Q: The target is a Nudix hydrolase domain-containing protein from Alphaproteobacteria.

Target sequence: MTKYPEQPVPGVGVVVFKENNVLVIKRRNPPRKGQWSIPGGKQKLGETWQDTAKREVREETGIEIRLIGLVDVVDAIIEDDKKNKNGKINRGPLRKKTNVAYHYTLIDCAAYWESGSLMAGSDATEAEWWPIDRLKELQLWSETERIIQKAKSLRNKEMNVER

Starting nanobody, numbered sequentially along the chain: QVQLQESGGGLVEAGGSLRLSCLGSGLSLSGLDMGWFRQAPGKEREFVASIAARDGSTNYADSVKGRFTISRDNAKNTVYLQMSSLKPEDTAVYYCAGRPSGPFDVWGQGTQVTVSS

The two are predicted to dock like this:
Amino acid sequence: MTKYPEQPVPGVGVVVFKENNVLVIKRRNPPRKGQWSIPGGKQKLGETWQDTAKREVREETGIEIRLIGLVDVVDAIIEDDKKNKNGKINRGPLRKKTNVAYHYTLIDCAAYWESGSLMAGSDATEAEWWPIDRLKELQLWSETERIIQKAKSLRNKEMNVER
Amino acid sequence: QVQLQESGGGLVEAGGSLRLSCLGSGLSLSGLDMGWFRQAPGKEREFVASIAARDGSTNYADSVKGRFTISRDNAKNTVYLQMSSLKPEDTAVYYCAGRPSGPFDVWGQGTQVTVSS
Repeated sequence: MTKYPEQPVPGVGVVVFKENNVLVIKRRNPPRKGQWSIPGGKQKLGETWQDTAKREVREETGIEIRLIGLVDVVDAIIEDDKKNKNGKINRGPLRKKTNVAYHYTLIDCAAYWESGSLMAGSDATEAEWWPIDRLKELQLWSETERIIQKAKSLRNKEMNVER
Repeated sequence: QVQLQESGGGLVEAGGSLRLSCLGSGLSLSGLDMGWFRQAPGKEREFVASIAARDGSTNYADSVKGRFTISRDNAKNTVYLQMSSLKPEDTAVYYCAGRPSGPFDVWGQGTQVTVSS
């Protein structure tokens, strides 16, 4: 993790549907052991965000996907508490580079399962198809749950376009 | 170095109360989804409570609903877990966690809570 980055770090998250299920992963390594989330990771130099989505899902779960589309773009901008000691916390609408401890641009997208069977990939992860109707049982971070619901709406809209 | 530091754990009798604190150091917590998790000996770490950055909404594990309350104080860069009506089965190491981005979480070292019968 790069603290005080010179530029935003792009990342991609992928909501993968198979029928009425969504793909969730659980990393086995601390600190995230036992916490479910969606597949995703950092964009590599030379990749489109679509390339990143396909690669990360394949690496983490062993499956191939067909993209539906973009769900949301979210900035995760985390300020440094130490640099605000001088009482310059309220600096107006724009953040200065020197106050930013971490900055990710998160591109969240939706996809369908296309082929392959689940198997744990890198980082010793578990993967599971989970019923969308039972998401509350997983105790997801609220932002993850929000993105999944938004992806569900996008999928429903795509299914209805032919009408 | 970015750190989440839990405090307020200890030994308490069943039926008692404790308030855990999670202080952010080198990281503003105001933009993070924050949560508490716990791990009892020989068991998997489990979710306890969360509070969303976007709208302040809270979520709780069924086992703690009505007994525990998560809150945050952004001015103090701190998240709290108020625990009431404690039971021996609440004995665990409690961890504070925050989510700055999808592929990355920040975790504390944990604080021991022991509830005696």

A: All structures and binding effects here are computed from modelled interfaces, not measured.

Q: What do the binder substitutions Ser28Tyr and Asp33Met together do to the interaction?

A: They are predicted to loosen it greatly. In CDR1, Ser28 makes a backbone hydrogen bond with target Glu79, while Asp33 lies against target Trp141 and bonds to Ser142 and the Glu143 backbone. The mutant cannot be placed reliably, so its contacts are unknown.

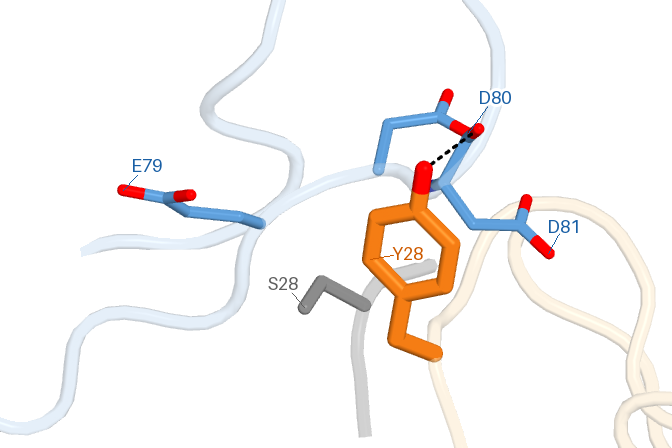
Ser28Tyr, with the old side chain gray, the new one orange, and target Glu79, Asp80 and Asp81 blue. Only one of the repeated predictions is pictured each time, with dashes for its possible hydrogen bonds; the discussion ignores those that don't recur across predictions.

Q: Does Asp33Arg improve binding, or is it a liability?

A: It's a severe predicted liability, again without a dependable pose. A long, positive side chain probably fits poorly where the small aspartate accepts hydrogen bonds.

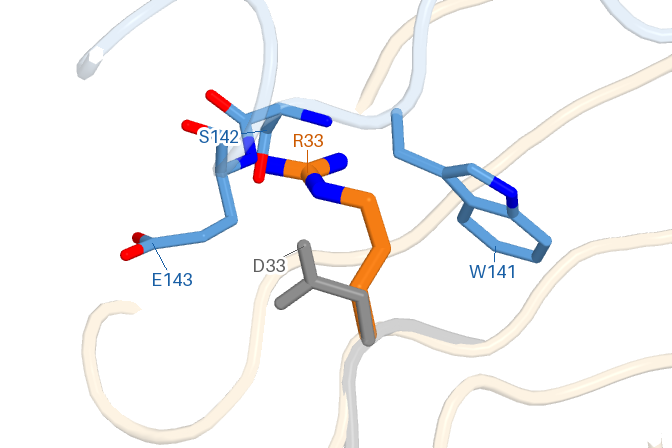
Asp33Arg laid onto the earlier pose, beside target Trp141, Ser142 and Glu143.

Q: Suppose Ser101Val were present. Would this be a poorer binder?

A: No, a better one in the model. In CDR3, serine only grazes target Ala76 and Leu106, whereas valine nestles against Ala76, Ile78 and Tyr104. This hydrophobic patch seems to prefer a nonpolar partner. Val101 is kept.

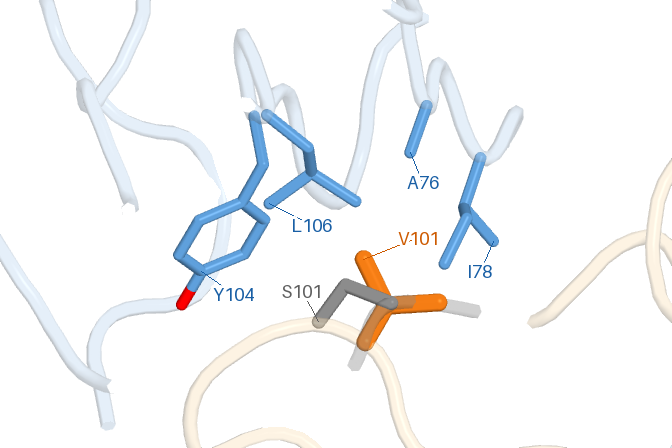
Ser101Val among target Ala76, Ile78, Tyr104 and Leu106.

Q: Does Asp105Glu raise, lower or preserve binding?

A: It raises predicted binding and is carried forward. This CDR3 aspartate hardly reaches target Asn29. Glutamate meets target Gly34 and Gln35, hydrogen-bonding to the Gln35 backbone and Trp141. The charge is unchanged, so the extra reach likely matters.

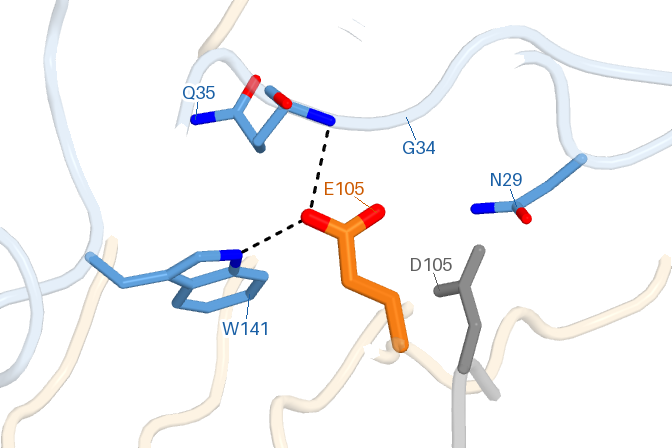
Asp105Glu with target Asn29, Gly34, Gln35 and Trp141.

Q: Does Leu27Tyr compromise binding relative to the best design so far?

A: Yes, it is predicted to. Leucine in CDR1 touches both Ile78 and Tyr102 of the target, but tyrosine keeps only Ile78, and binder Gln3 loses its hydrogen bond to Tyr102. The larger ring may fit less neatly.

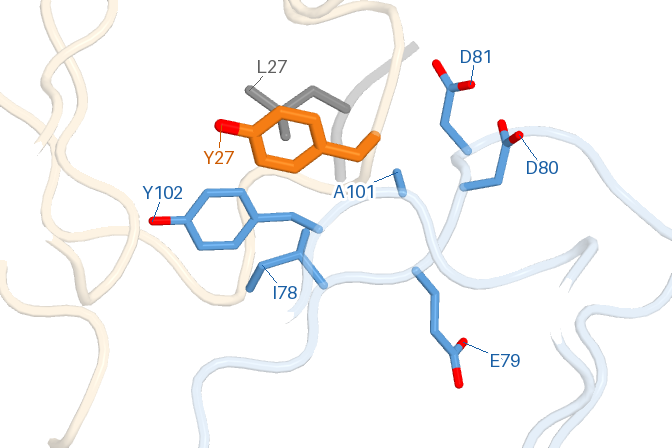
Leu27Tyr near target Ile78 and Tyr102.

Q: Say what Ser28Thr does to the interaction.

A: Nothing notable; the modelled interaction holds. Threonine retains the backbone pairing with target Glu79 and adds bonds to the Glu79 and Asp81 backbones. These bring no evident benefit, so serine stays.

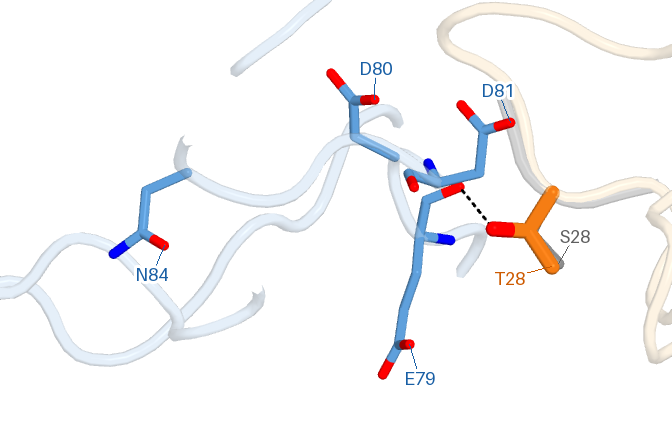
Ser28Thr beside target Glu79, Asp80 and Asp81.

Q: Is Leu27Tyr with Arg99Leu an improvement or a liability?

A: A large liability, by prediction. Tyr27 trades target Tyr102 for Lys3 and Ala101. In CDR3, Leu99 keeps arginine's contact with target Trp141 but loses Glu143, and the binder shifts. Removing a positive charge near that glutamate may add to the tyrosine's cost.

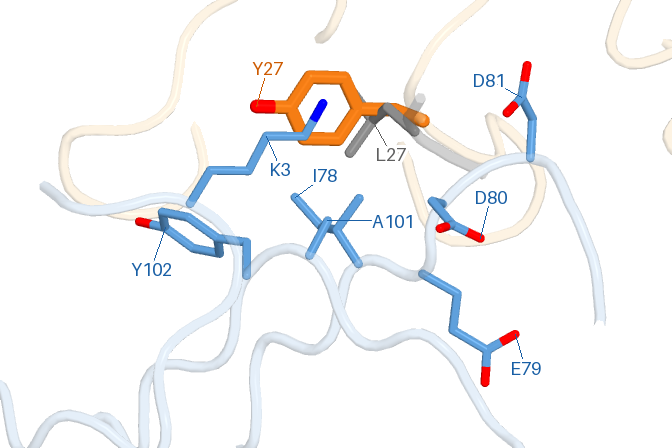
Leu27Tyr with target Lys3, Ile78, Ala101 and Tyr102.

Q: Would Glu105Phe make this a poorer binder?

A: Yes, a much poorer one is expected. Phenylalanine merely brushes target Met1, and its ring cannot replace glutamate's hydrogen bonds to target Gln35 and Trp141. This site appears to need a polar group.

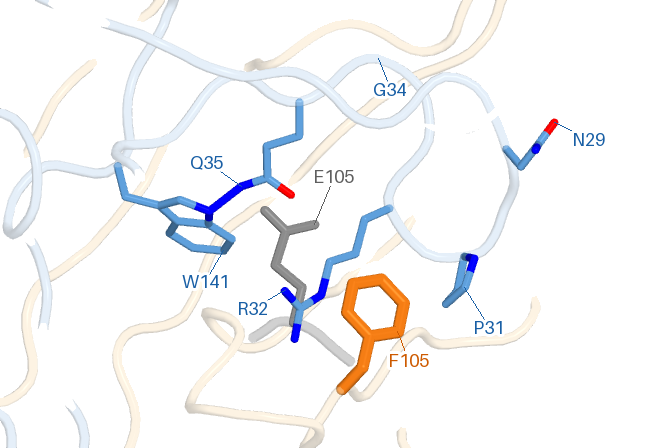
Glu105Phe near target Gly34, Gln35 and Trp141.

Q: Indicate whether Ser28Thr with Arg99Leu raises, lowers or preserves binding.

A: The pair lowers predicted binding. Thr28 adds bonds to the target backbone, but Leu99 gives up arginine's close contact with target Trp141 and Glu143, and the pose moves. Since Ser28Thr alone is neutral, Arg99Leu is the likelier cause.

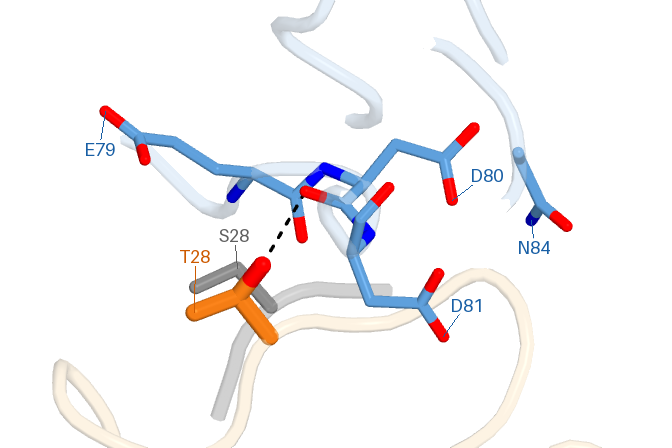
Ser28Thr alongside target Glu79, Asp80, Asp81 and Asn84.

Q: Does Ala52Ser compromise binding?

A: Yes, in the model it does. Either CDR2 residue only skims target Ser142, so direct contacts don't explain it. Elsewhere, binder Asp33 loses a bond to the Ser142 backbone and binder Ala97 leaves target Trp141, suggesting an indirect effect.

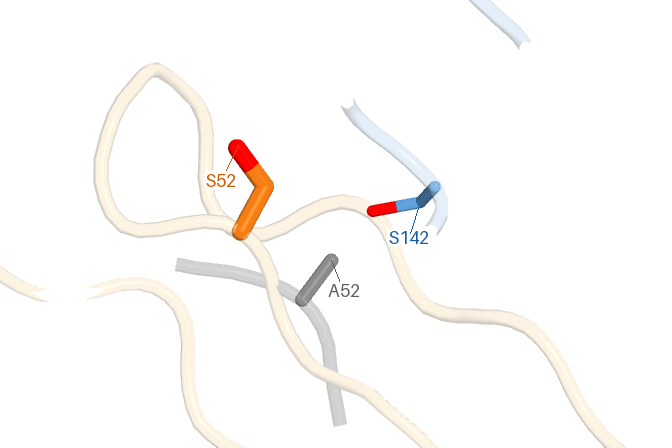
Ala52Ser beside target Ser142.

Q: What does Val101Ser do to the interaction?

A: It loosens the predicted interaction sharply. Valine's contacts with target Met1, Ala76 and Tyr104 give way to glancing ones with Val74, Ala76 and Leu106. The reversal supports the case for a hydrophobic side chain here.

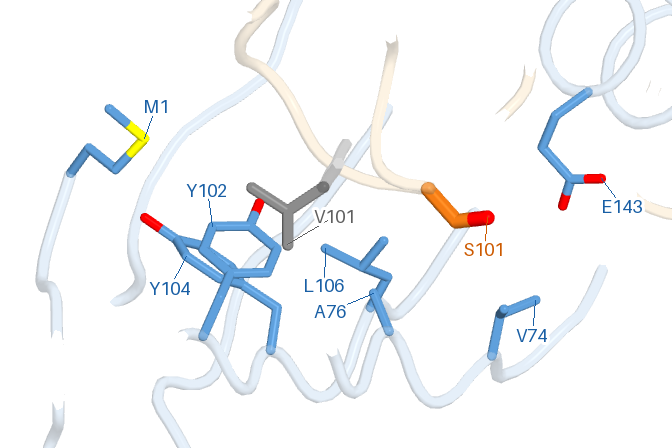
Val101Ser among target Met1, Val74, Ala76, Tyr104 and Leu106.

Q: Do Gly102Leu and Pro103Phe improve binding, or are they a liability?

A: They improve computed binding, and both are kept. Glycine scarcely meets target Leu106, whereas Leu102 rests on target Gly40 and bonds through its backbone to Arg27 and Ser37. Phe103 keeps proline's contact with target Arg27 and adds Gly41, Lys42, Tyr104 and Leu106. CDR3 seems to fill the space better, though neither substitution earns the credit alone.

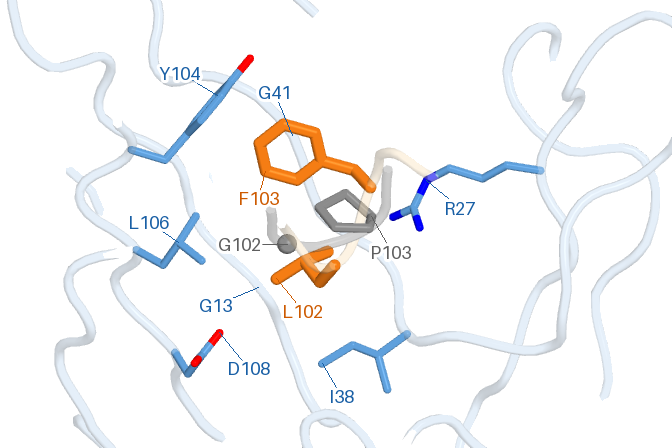
Gly102Leu and Pro103Phe with target Arg27, Gly41, Tyr104 and Leu106.

Q: Suppose Ser28Thr and Leu102Phe were added. Would binding be poorer?

A: No, it is predicted to be better, making this the best design so far. Phe102 keeps leucine's contacts and extends to target Val12, Gly13, Ile38 and Leu106, a nonpolar surface suited to a ring. Thr28 adds a bond to the target's Glu79 backbone. Its earlier neutrality points toward phenylalanine, but that comparison involves a different CDR3.

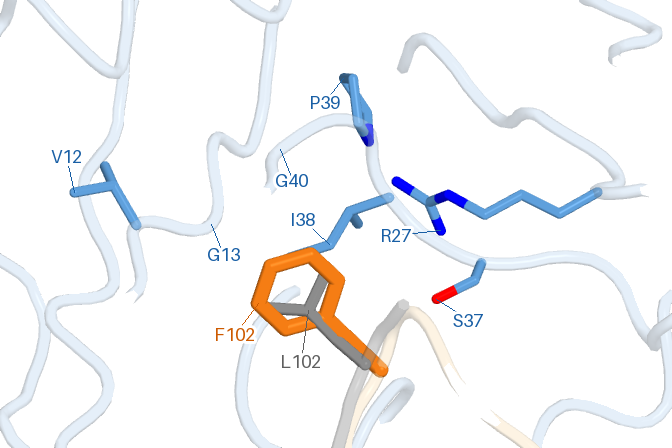
Leu102Phe among target Val12, Gly13, Ile38 and Gly40.

Q: Does Phe103Ser raise, lower or preserve binding?

A: It lowers modelled binding greatly. Serine hydrogen-bonds to target Arg27 but abandons the ring's contacts with Gly41, Lys42 and Tyr104. The polar bond apparently cannot make up for that broad packing.

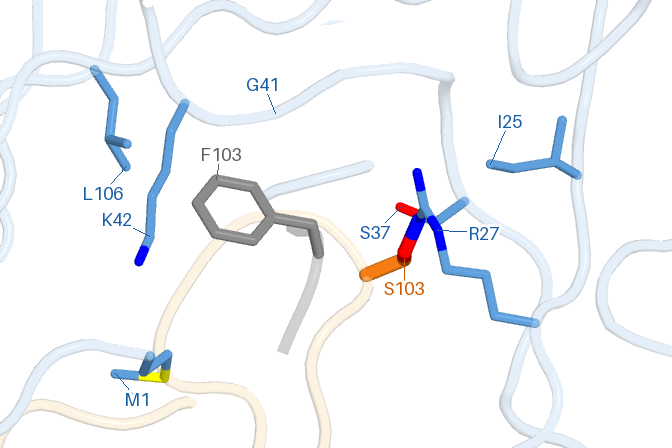
Phe103Ser near target Arg27, Gly41 and Lys42.

Q: Do Thr28Asn and Phe103Val compromise binding relative to the best design so far?

A: Yes, severely, according to the prediction. Asn28 preserves the backbone pairing with target Glu79 but loses threonine's extra bond, while Val103 hardly reaches target Arg27, Gly40 and Gly41. Losing the ring plausibly hurts again, although asparagine may contribute.

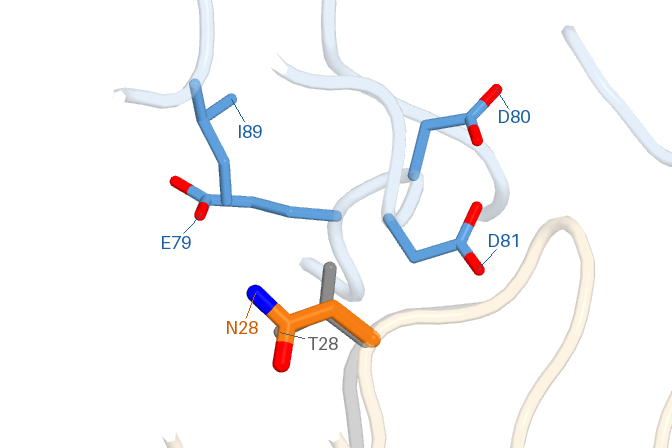
Thr28Asn beside target Glu79, Asp80 and Asp81.

Q: Say what Gly26His with Glu105His does to the interaction.

A: It is expected to loosen it greatly. In CDR1, His26 keeps glycine's backbone bond to target Asp81 but loses the one to Lys3. His105 still touches target Gln35, without glutamate's bonds to Gln35 and Trp141. That echoes Glu105Phe, but either substitution could be costly.

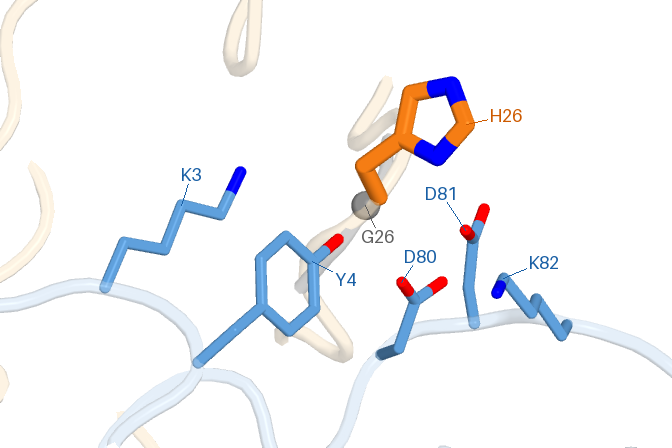
Gly26His near target Lys3, Tyr4 and Asp81.

Q: Is Leu32Met with Phe102Leu an improvement or a liability?

A: Neither; the mutant is predicted to be about neutral and is not adopted. Met32 in CDR1 touches target Ile78 as leucine does. Leu102 loses target Val12, Ile38 and Leu106 but keeps its backbone bonds. Either the ring adds little here or methionine compensates.

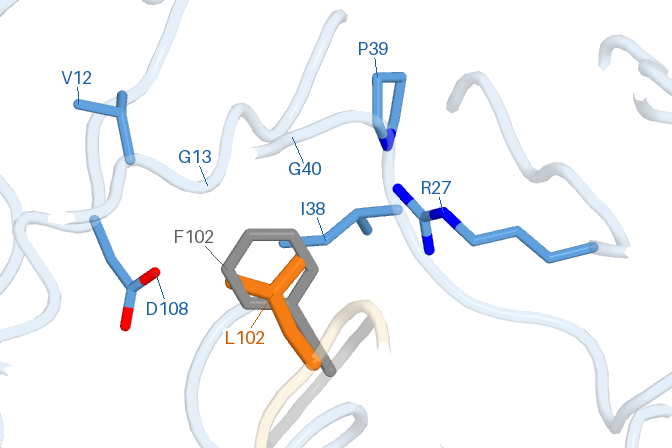
Phe102Leu with target Val12, Gly13, Arg27, Ile38 and Gly40.

Q: Would Asp33Asn make this a poorer binder?

A: Yes, far poorer in the model. Asparagine stays against target Trp141 but loses the bonds to the Ser142 and Glu143 backbones. Its size is nearly the same, so negative charge probably matters: backbone NH groups at the start of a helix favor a carboxylate.

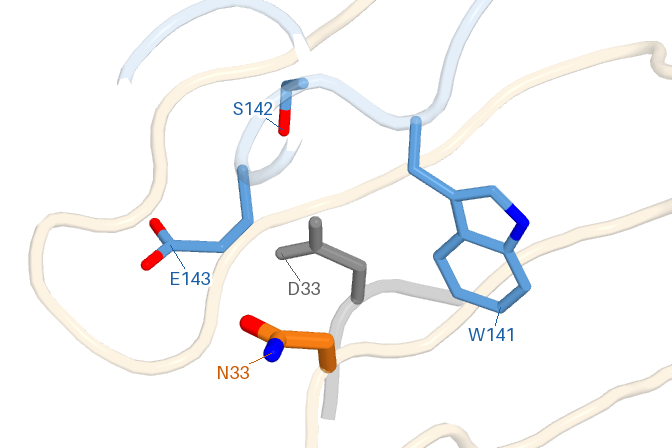
Asp33Asn beside target Trp141, Ser142 and Glu143.

Q: Which design is best overall?

A: The one carrying Ser28Thr, Ser101Val, Gly102Phe, Pro103Phe and Asp105Glu. It is predicted to bind far better than the start, with a confidently modelled interface.

Its sequence: QVQLQESGGGLVEAGGSLRLSCLGSGLTLSGLDMGWFRQAPGKEREFVASIAARDGSTNYADSVKGRFTISRDNAKNTVYLQMSSLKPEDTAVYYCAGRPVFFFEVWGQGTQVTVSS

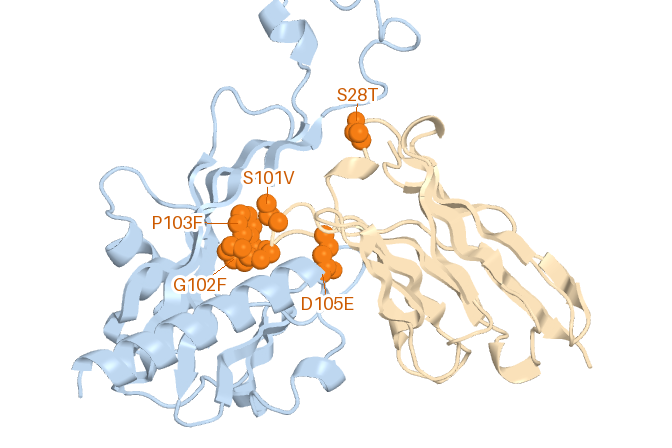
The final complex, with the target pale blue, the binder pale orange and the changed side chains as orange spheres.

Q: What does this target want from a binder?

A: The predictions favor a hydrophobic stretch in CDR3: valine at 101 against target Tyr104 and Leu106, phenylalanine or perhaps leucine at 102 over target Gly13 and Gly40, and an aromatic ring at 103 along target Arg27, Gly41 and Lys42. They also favor two binder carboxylates, Asp33 and Glu105, which touch target Trp141 and bond to nearby backbone. Binder Leu27, Ala52 and Arg99 appear worth retaining, while serine or threonine at 28 pairs with target Glu79.

They disfavor small side chains at 103, serine at 101, and loss of negative charge at 33 or 105.